# Mutating a nanobody against a RidA family protein

The starting design was a 123-residue nanobody with no settled place on its target, a RidA family protein from Actinomycetes: the calculation could not position it with any confidence. None of these nanobodies was made or tested in a lab, so every structure and outcome is a prediction.

Target sequence: MNRFQQPEGLPPANGYSHVVSFSGTLVAVSGQIPMDANGQVVGADDPAEQIRQVFRNLGVALSAAGSDFTRIVKLTIYLTDMDDLSVFRKVRDEYLDPAAPPASSLIQVKGLVNPLFRVEIDALAVI

Starting nanobody: QVQLVESGGGLVQAGGSLRLSCAASGAGSSVRRWTWFRQAPGKEREFVAAVKRSDDSATYLPSVKGRFTISRDNAKNTVYLQMSSLKPEDTAVYYCGGYVRVENPDGDIKRYWGQGTQVTVSS

Backbone model:
Amino acid sequence: MNRFQQPEGLPPANGYSHVVSFSGTLVAVSGQIPMDANGQVVGADDPAEQIRQVFRNLGVALSAAGSDFTRIVKLTIYLTDMDDLSVFRKVRDEYLDPAAPPASSLIQVKGLVNPLFRVEIDALAVI
Amino acid sequence: QVQLVESGGGLVQAGGSLRLSCAASGAGSSVRRWTWFRQAPGKEREFVAAVKRSDDSATYLPSVKGRFTISRDNAKNTVYLQMSSLKPEDTAVYYCGGYVRVENPDGDIKRYWGQGTQVTVSS
């Protein structure tokens, strides 16, 4: 896996790599939502707790495929409110290495399947 | 420091109406997102409604949608919850919450809670 954080000719990256090249078995992780294993919403109106729960869910999903957070190639982050951007970045840095970030797309959406969800994250990874 | 103060709670008969208010004071910062939660005795705190400062989009707990209306007055830094067709199961302490942008380079948002106001719906 090779990370090209700031290739010449691209705008400054903030907390992501512009390009990640990889080979091997691809792992696709469905969008994770702020629910625990019992199906309960975690952190209603608490974006930090919601984001932590989503990252915990990502960790479980990656582990099931023999992968982990260091093997993430790309994240796609859906936020319902861009006011959560700074707290997202702080929680992300609790789980990912800032010196070796994945590729990333972060998008504001009108809503998620449950109106209490403020965040959903999917991932591409390799084994 | 921002303070949130709820008002408008009380005792009402089933089928009646109440209007809750929550005003933010202190700090000089405008609330960017308002929420209402409620907590009935022996139950966990439950989301009721939310509205942003910047647009009309509002989110409701399904069981109150169509009966409750959240609104805000940005000039007064105040949020309202108009409750209609009240039922005994709406009996709870109602809390307002407000998100305020902190002046720092990170653009952090801080959450404040009010003290709560009691709503009691009698049959």

Residues are numbered sequentially along each chain, not by an antibody scheme. Every mutation was in one of the nanobody's binding loops, CDR1, CDR2 or CDR3. Each mutant was built from and compared with the parent sequence, meaning the best design up to that point.

## Ser57 to Tyr and Asp108 to Asn

Ser57 in CDR2 became a bulky tyrosine, and Asp108 in CDR3 became its neutral amide counterpart. With the starting pose uncertain, neither old residue had assignable contacts. The mutant ranked worse and was discarded. Its own placement was also uncertain, leaving no structural explanation.

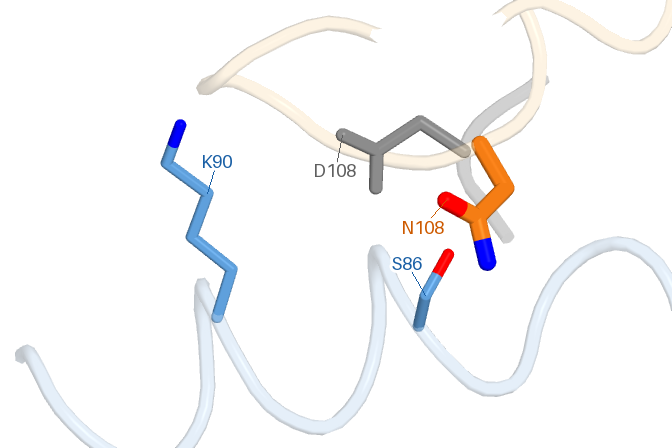
Asp108 to Asn near target Ser86 and Lys90, with the old side chain in gray, the new one in orange and target residues in blue. Throughout, dashed lines are the polar contacts of just the one model drawn; a bond that most other predictions lack is treated as absent in the text.

## Ser57 to Val and Asp108 to Tyr

The same two residues, still without known partners, became a branched valine and an aromatic tyrosine. This pair came out behind in the prediction, again without a reliable pose, and the starting design stayed. Both mutants had removed the negative charge at 108, a possible cause that could not be separated from the changes at 57.

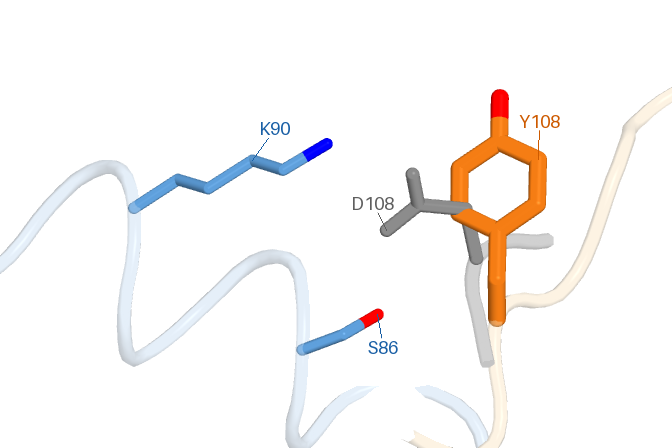
Asp108 to Tyr, with target Ser86 and Lys90.

## Glu103 to Pro and Ile109 to Met

In CDR3, Glu103 became proline and Ile109 became methionine, neither having had a defined contact. The calculation favored the mutant, which became the parent sequence.

The nanobody now had a definite pose. Its Met109 grazed target Asp83, while Pro103 made no lasting contact. Proline restricts the backbone and may have helped shape the loop, although either mutation could have been responsible.

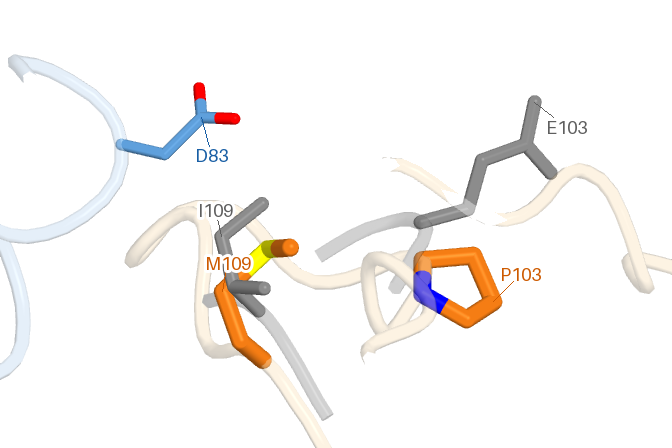
Ile109 to Met and Glu103 to Pro, with target Asp83.

## Thr35 to Ile and Asp106 to Val

Thr35 in CDR1 rested against target Asp45, and Asp106 in CDR3 made a backbone hydrogen bond to target Ser86. Replacing them with isoleucine and valine was predicted to impair binding severely, so the parent sequence was kept.

The mutant could no longer be placed reliably. Both mutations put hydrophobic side chains next to polar target residues, plausibly a poor match at either site.

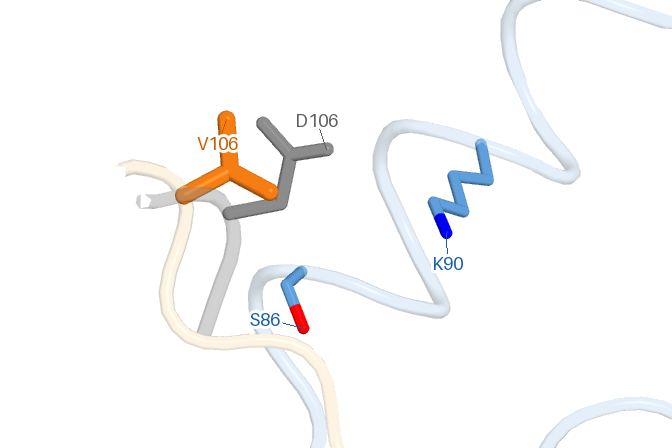
Asp106 to Val, with target Ser86 and Lys90.

## Thr59 to Val

Thr59 in CDR2 lay against Pro115 and Leu116 in a target loop. Valine has nearly the same shape, with a methyl group in place of the hydroxyl. This single mutation came out ahead in the prediction and was carried forward.

Val59 touched the same residues. Both are nonpolar, so the likely gain was a better chemical match, with no hydroxyl to pull away from water.

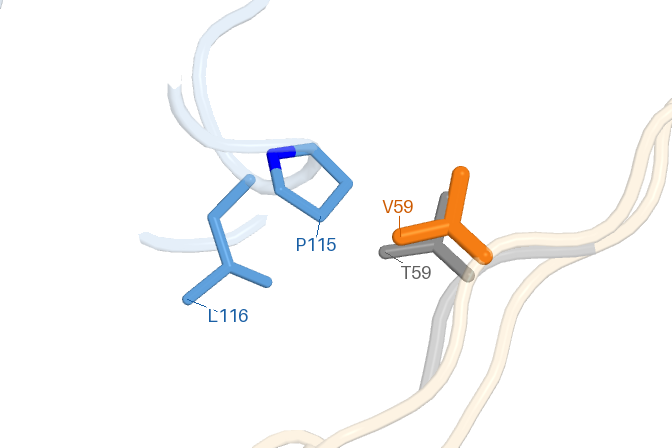
Thr59 to Val, with target Pro115 and Leu116.

## Asp56 to Gly and Asp106 to Glu

Asp56 in CDR2, which had no consistent target partner, became glycine. Asp106, with its backbone hydrogen bond to target Ser86, was lengthened to glutamate. The pair was expected to help, and both joined the parent sequence.

Gly56 made no stable contact either, and Glu106 kept the backbone bond, so the contacts did not explain the gain.

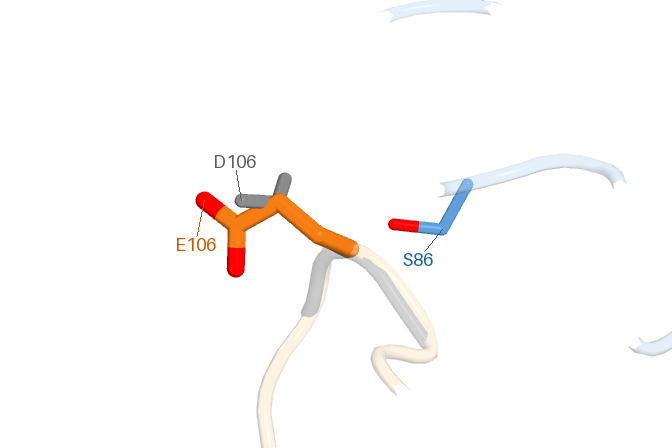
Asp106 to Glu, with target Ser86.

## Ala58 to Thr and Tyr99 to Ile

Ala58 in CDR2 had no regular contact, whereas Tyr99 in CDR3 hydrogen-bonded to the backbone of target Asp45. They became threonine and isoleucine. The mutant ranked better and took over as the parent sequence.

Neither new residue engaged the target steadily, and the nanobody's Thr35 lost its packing against target Asp45. Those losses do not account for an improvement, but they suggest that the tyrosine's hydrogen bond was dispensable.

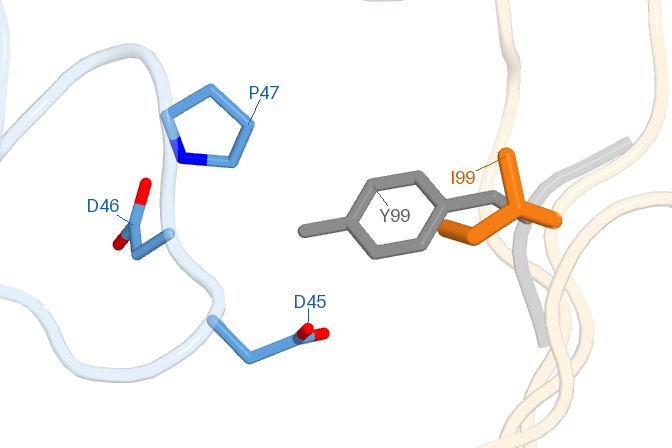
Tyr99 to Ile, with target Asp45, Asp46 and Pro47.

## Thr35 to Ile and Asp108 to Ser

Thr35, now only brushing target Asp45, became isoleucine. Asp108, which hydrogen-bonded to Ser86 and formed a salt bridge with Lys90 in a helical part of the target, became serine. The calculation strongly disfavored the pair, and it was dropped.

No dependable pose remained. Serine cannot supply a negative charge to a lysine, which may have mattered, but isoleucine at 35 had also appeared in an earlier mutant that lost its pose.

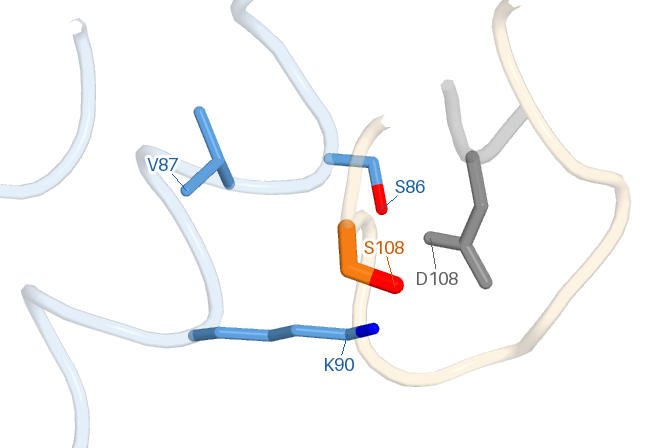
Asp108 to Ser overlaid on the parent's pose, with target Ser86, Val87 and Lys90.

## Arg33 to His and Lys52 to Ile

Arg33 in CDR1 formed a salt bridge with target Asp45 while sitting near the like charge of target Arg118. Lys52 in CDR2 lay against target Asp81 and paired with its charge. With histidine and isoleucine in their places, the mutant came out far behind in the prediction and was set aside.

Its position on the target became uncertain. Removing positive partners for both aspartates probably cost more than any relief from repulsion.

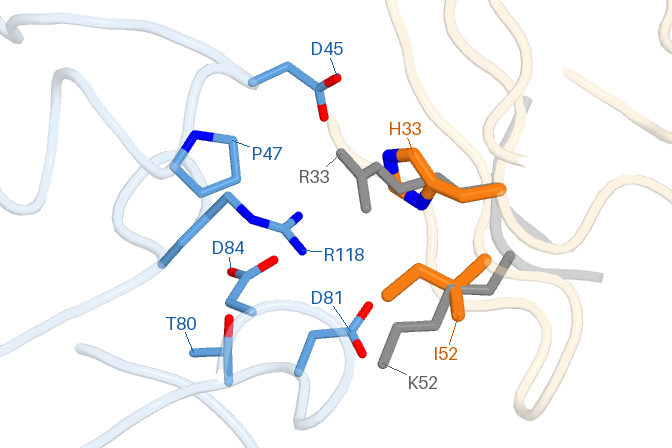
Arg33 to His and Lys52 to Ile overlaid on the parent's pose, with target residues including Asp45, Asp81 and Arg118.

## Arg33 to Tyr and Asp108 to Glu

Here Arg33, the partner of target Asp45, became tyrosine, and Asp108, the partner of target Ser86 and Lys90, became glutamate. The mutant ranked far worse, leaving the parent sequence unchanged.

Again there was no trustworthy pose. Losing the arginine's charge was a plausible cause, though the longer glutamate may also have fitted poorly despite keeping its charge.

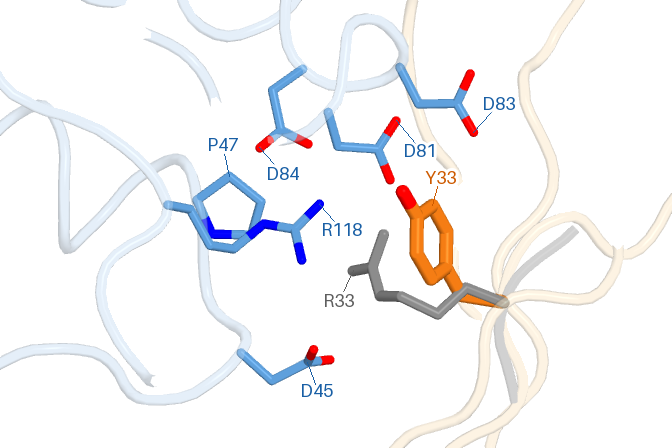
Arg33 to Tyr overlaid on the parent's pose, with target residues including Asp45, Asp81 and Arg118.

## Glu106 to Asp

Glu106, by this stage only in glancing contact with target Ser86, was returned to its original aspartate. The reversal was expected to hurt, so glutamate stayed.

Asp106 touched target Ser86 just as lightly, and the nanobody's Thr35 regained its packing against target Asp45. This mutant isolated a preference for the longer acid at 106, although the contacts did not reveal why.

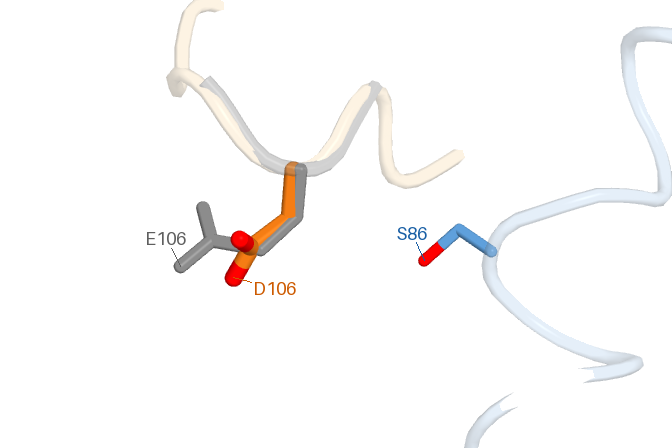
Glu106 to Asp, with target Ser86.

## Trp34 to Tyr and Ser54 to Asp

Trp34 in CDR1 became a smaller aromatic residue, tyrosine, and Ser54 in CDR2 became aspartate. Neither had been in sustained contact with the target. Together the mutations were predicted to improve binding, and both were kept.

The new residues had no lasting contacts either, but others shifted. Framework Pro62 settled against target Leu116, Glu106 recovered its backbone hydrogen bond to target Ser86, and Arg32 in CDR1 stopped packing against target Asp83 while retaining their salt bridge. The benefit may have come indirectly, through a change in how the nanobody sat.

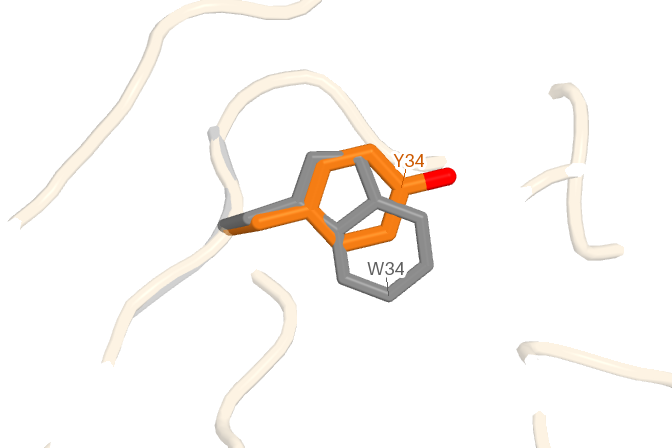
Trp34 to Tyr, with no target residue close enough to be drawn.

## Arg32 to His

Arg32, salt-bridged to target Asp83, was changed on its own to histidine. The mutation was heavily disfavored by the calculation and was not retained.

His32 still hydrogen-bonded to that aspartate, but elsewhere the nanobody's Val59 lost its packing against target Leu116, and its Asp108 lost the hydrogen bond to target Ser86. Histidine is shorter and mostly neutral, so arginine's reach and charge probably helped hold the wider interface in place.

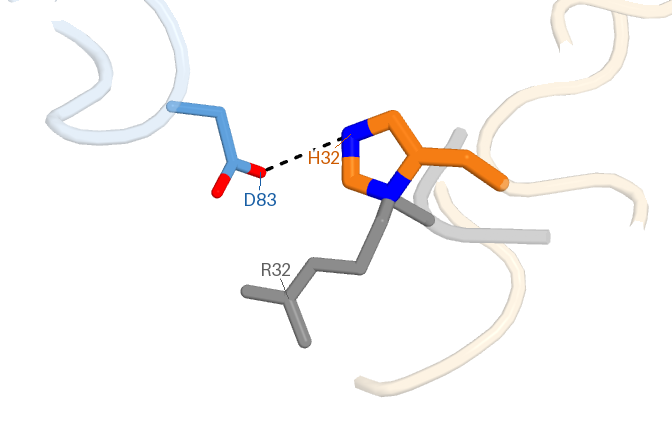
Arg32 to His, with target Asp83.

## Thr35 to Glu and Arg101 to Pro

Thr35, which skimmed target Asp45, became glutamate. Arg101 in CDR3, another salt-bridge partner of target Asp83, became proline. The pair was expected to hurt badly, and the parent sequence stood.

Glu35 pressed its negative charge against target Asp45, framework Phe37 lost its packing there, and Pro101 had no stable contact. Repulsion between the acids was a likely contributor, and proline may also have distorted CDR3.

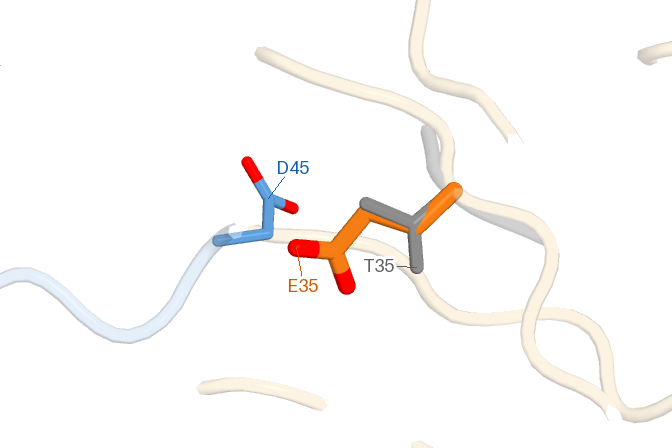
Thr35 to Glu, with target Asp45.

## Arg33 to Ser and Glu106 to Lys

Arg33, paired with target Asp45, was shortened to serine. Glu106, with its backbone bond to target Ser86, became the oppositely charged lysine. This mutant fell far behind in the prediction and was discarded.

It had no clear pose, like every mutant lacking Arg33. That pattern pointed to the salt bridge being important, but Arg33 was never changed alone, and the charge reversal at 106 could have contributed here.

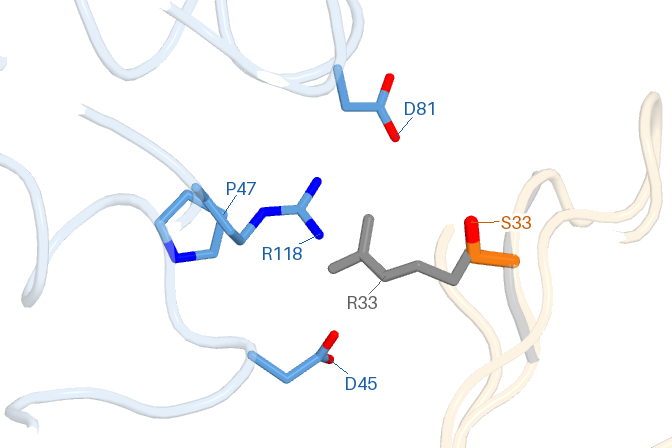
Arg33 to Ser overlaid on the parent's pose, with target Asp45, Pro47, Asp81 and Arg118.

## Arg111 to Leu

Arg111 in CDR3 held target Asp45 through both a salt bridge and a hydrogen bond to its backbone. Substituting leucine was predicted to impair binding, so arginine remained.

Leu111 made no persistent contact. The nanobody's Thr35 gained a hydrogen bond to target Asp45, apparently too little to replace a charged partner.

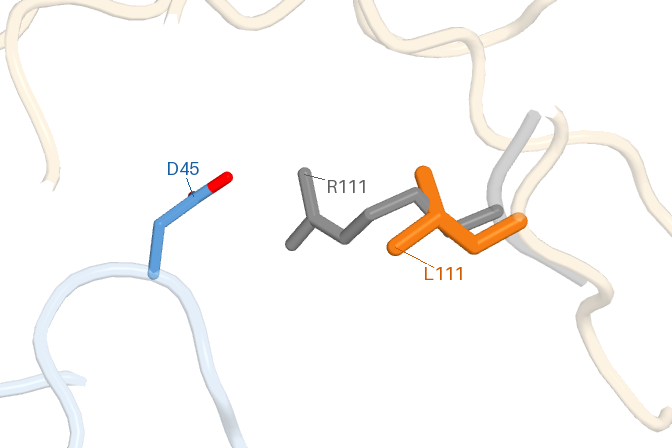
Arg111 to Leu, with target Asp45.

## Arg101 to Lys

Arg101, salt-bridged to target Asp83, became lysine, which is also positive. The mutant ranked about the same, and the parent sequence was kept.

Lys101 had no steady hold on the target, so this salt bridge seemed expendable. The large setback with proline here therefore more likely reflected backbone strain, loss of the positive charge or the accompanying Glu35.

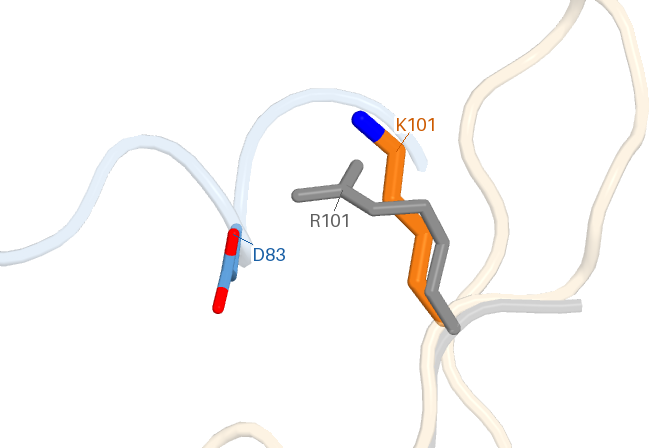
Arg101 to Lys, with target Asp83.

## The resulting design

The best design overall was the one that emerged from Trp34 to Tyr and Ser54 to Asp. It also carried Asp56 to Gly, Ala58 to Thr, Thr59 to Val, Tyr99 to Ile, Glu103 to Pro, Asp106 to Glu and Ile109 to Met. It ranked far better than the start and had a confidently predicted interface.

Final nanobody: QVQLVESGGGLVQAGGSLRLSCAASGAGSSVRRYTWFRQAPGKEREFVAAVKRDDGSTVYLPSVKGRFTISRDNAKNTVYLQMSSLKPEDTAVYYCGGIVRVPNPEGDMKRYWGQGTQVTVSS

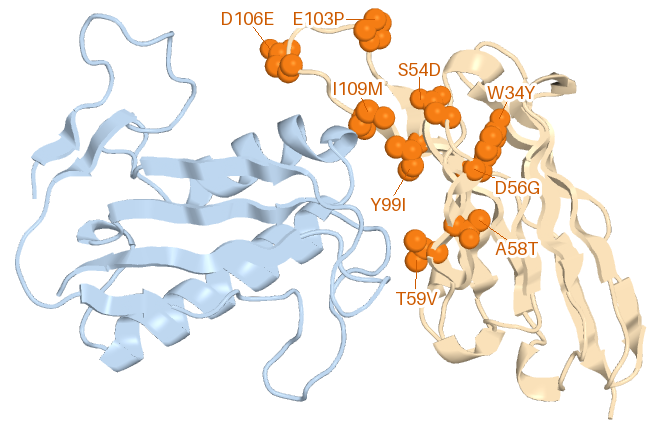
The final complex, with the target in pale blue, the nanobody in pale orange and side chains that differ from the start as orange spheres.

## What this target wants from a binder

The predictions favor long, positive side chains facing the target's aspartates: Arg32 for target Asp83, Arg33 and Arg111 for target Asp45, and Lys52 for target Asp81. Single mutations support Arg111 and especially Arg32, while the evidence for Arg33 and Lys52 comes from paired changes. Position 101 accepts arginine or lysine.

Near target Ser86 and Lys90, the preference turns to acids. The nanobody's Asp108 engages both, and glutamate is favored over aspartate at 106.

Nonpolar packing completes the modelled interface. Target Leu116 meets the nanobody's Phe47, Pro62 and Val59, where valine is favored over threonine. Phe47 also covers target Ala44 and joins framework Phe37 against target Asp45, while Met109 in CDR3 rests on target Asp83.

The predictions argue against trading the charged anchors for neutral residues, even ones that can still hydrogen-bond. They also caution against isoleucine or glutamate at nanobody position 35, beside target Asp45, although both were tried only alongside other mutations.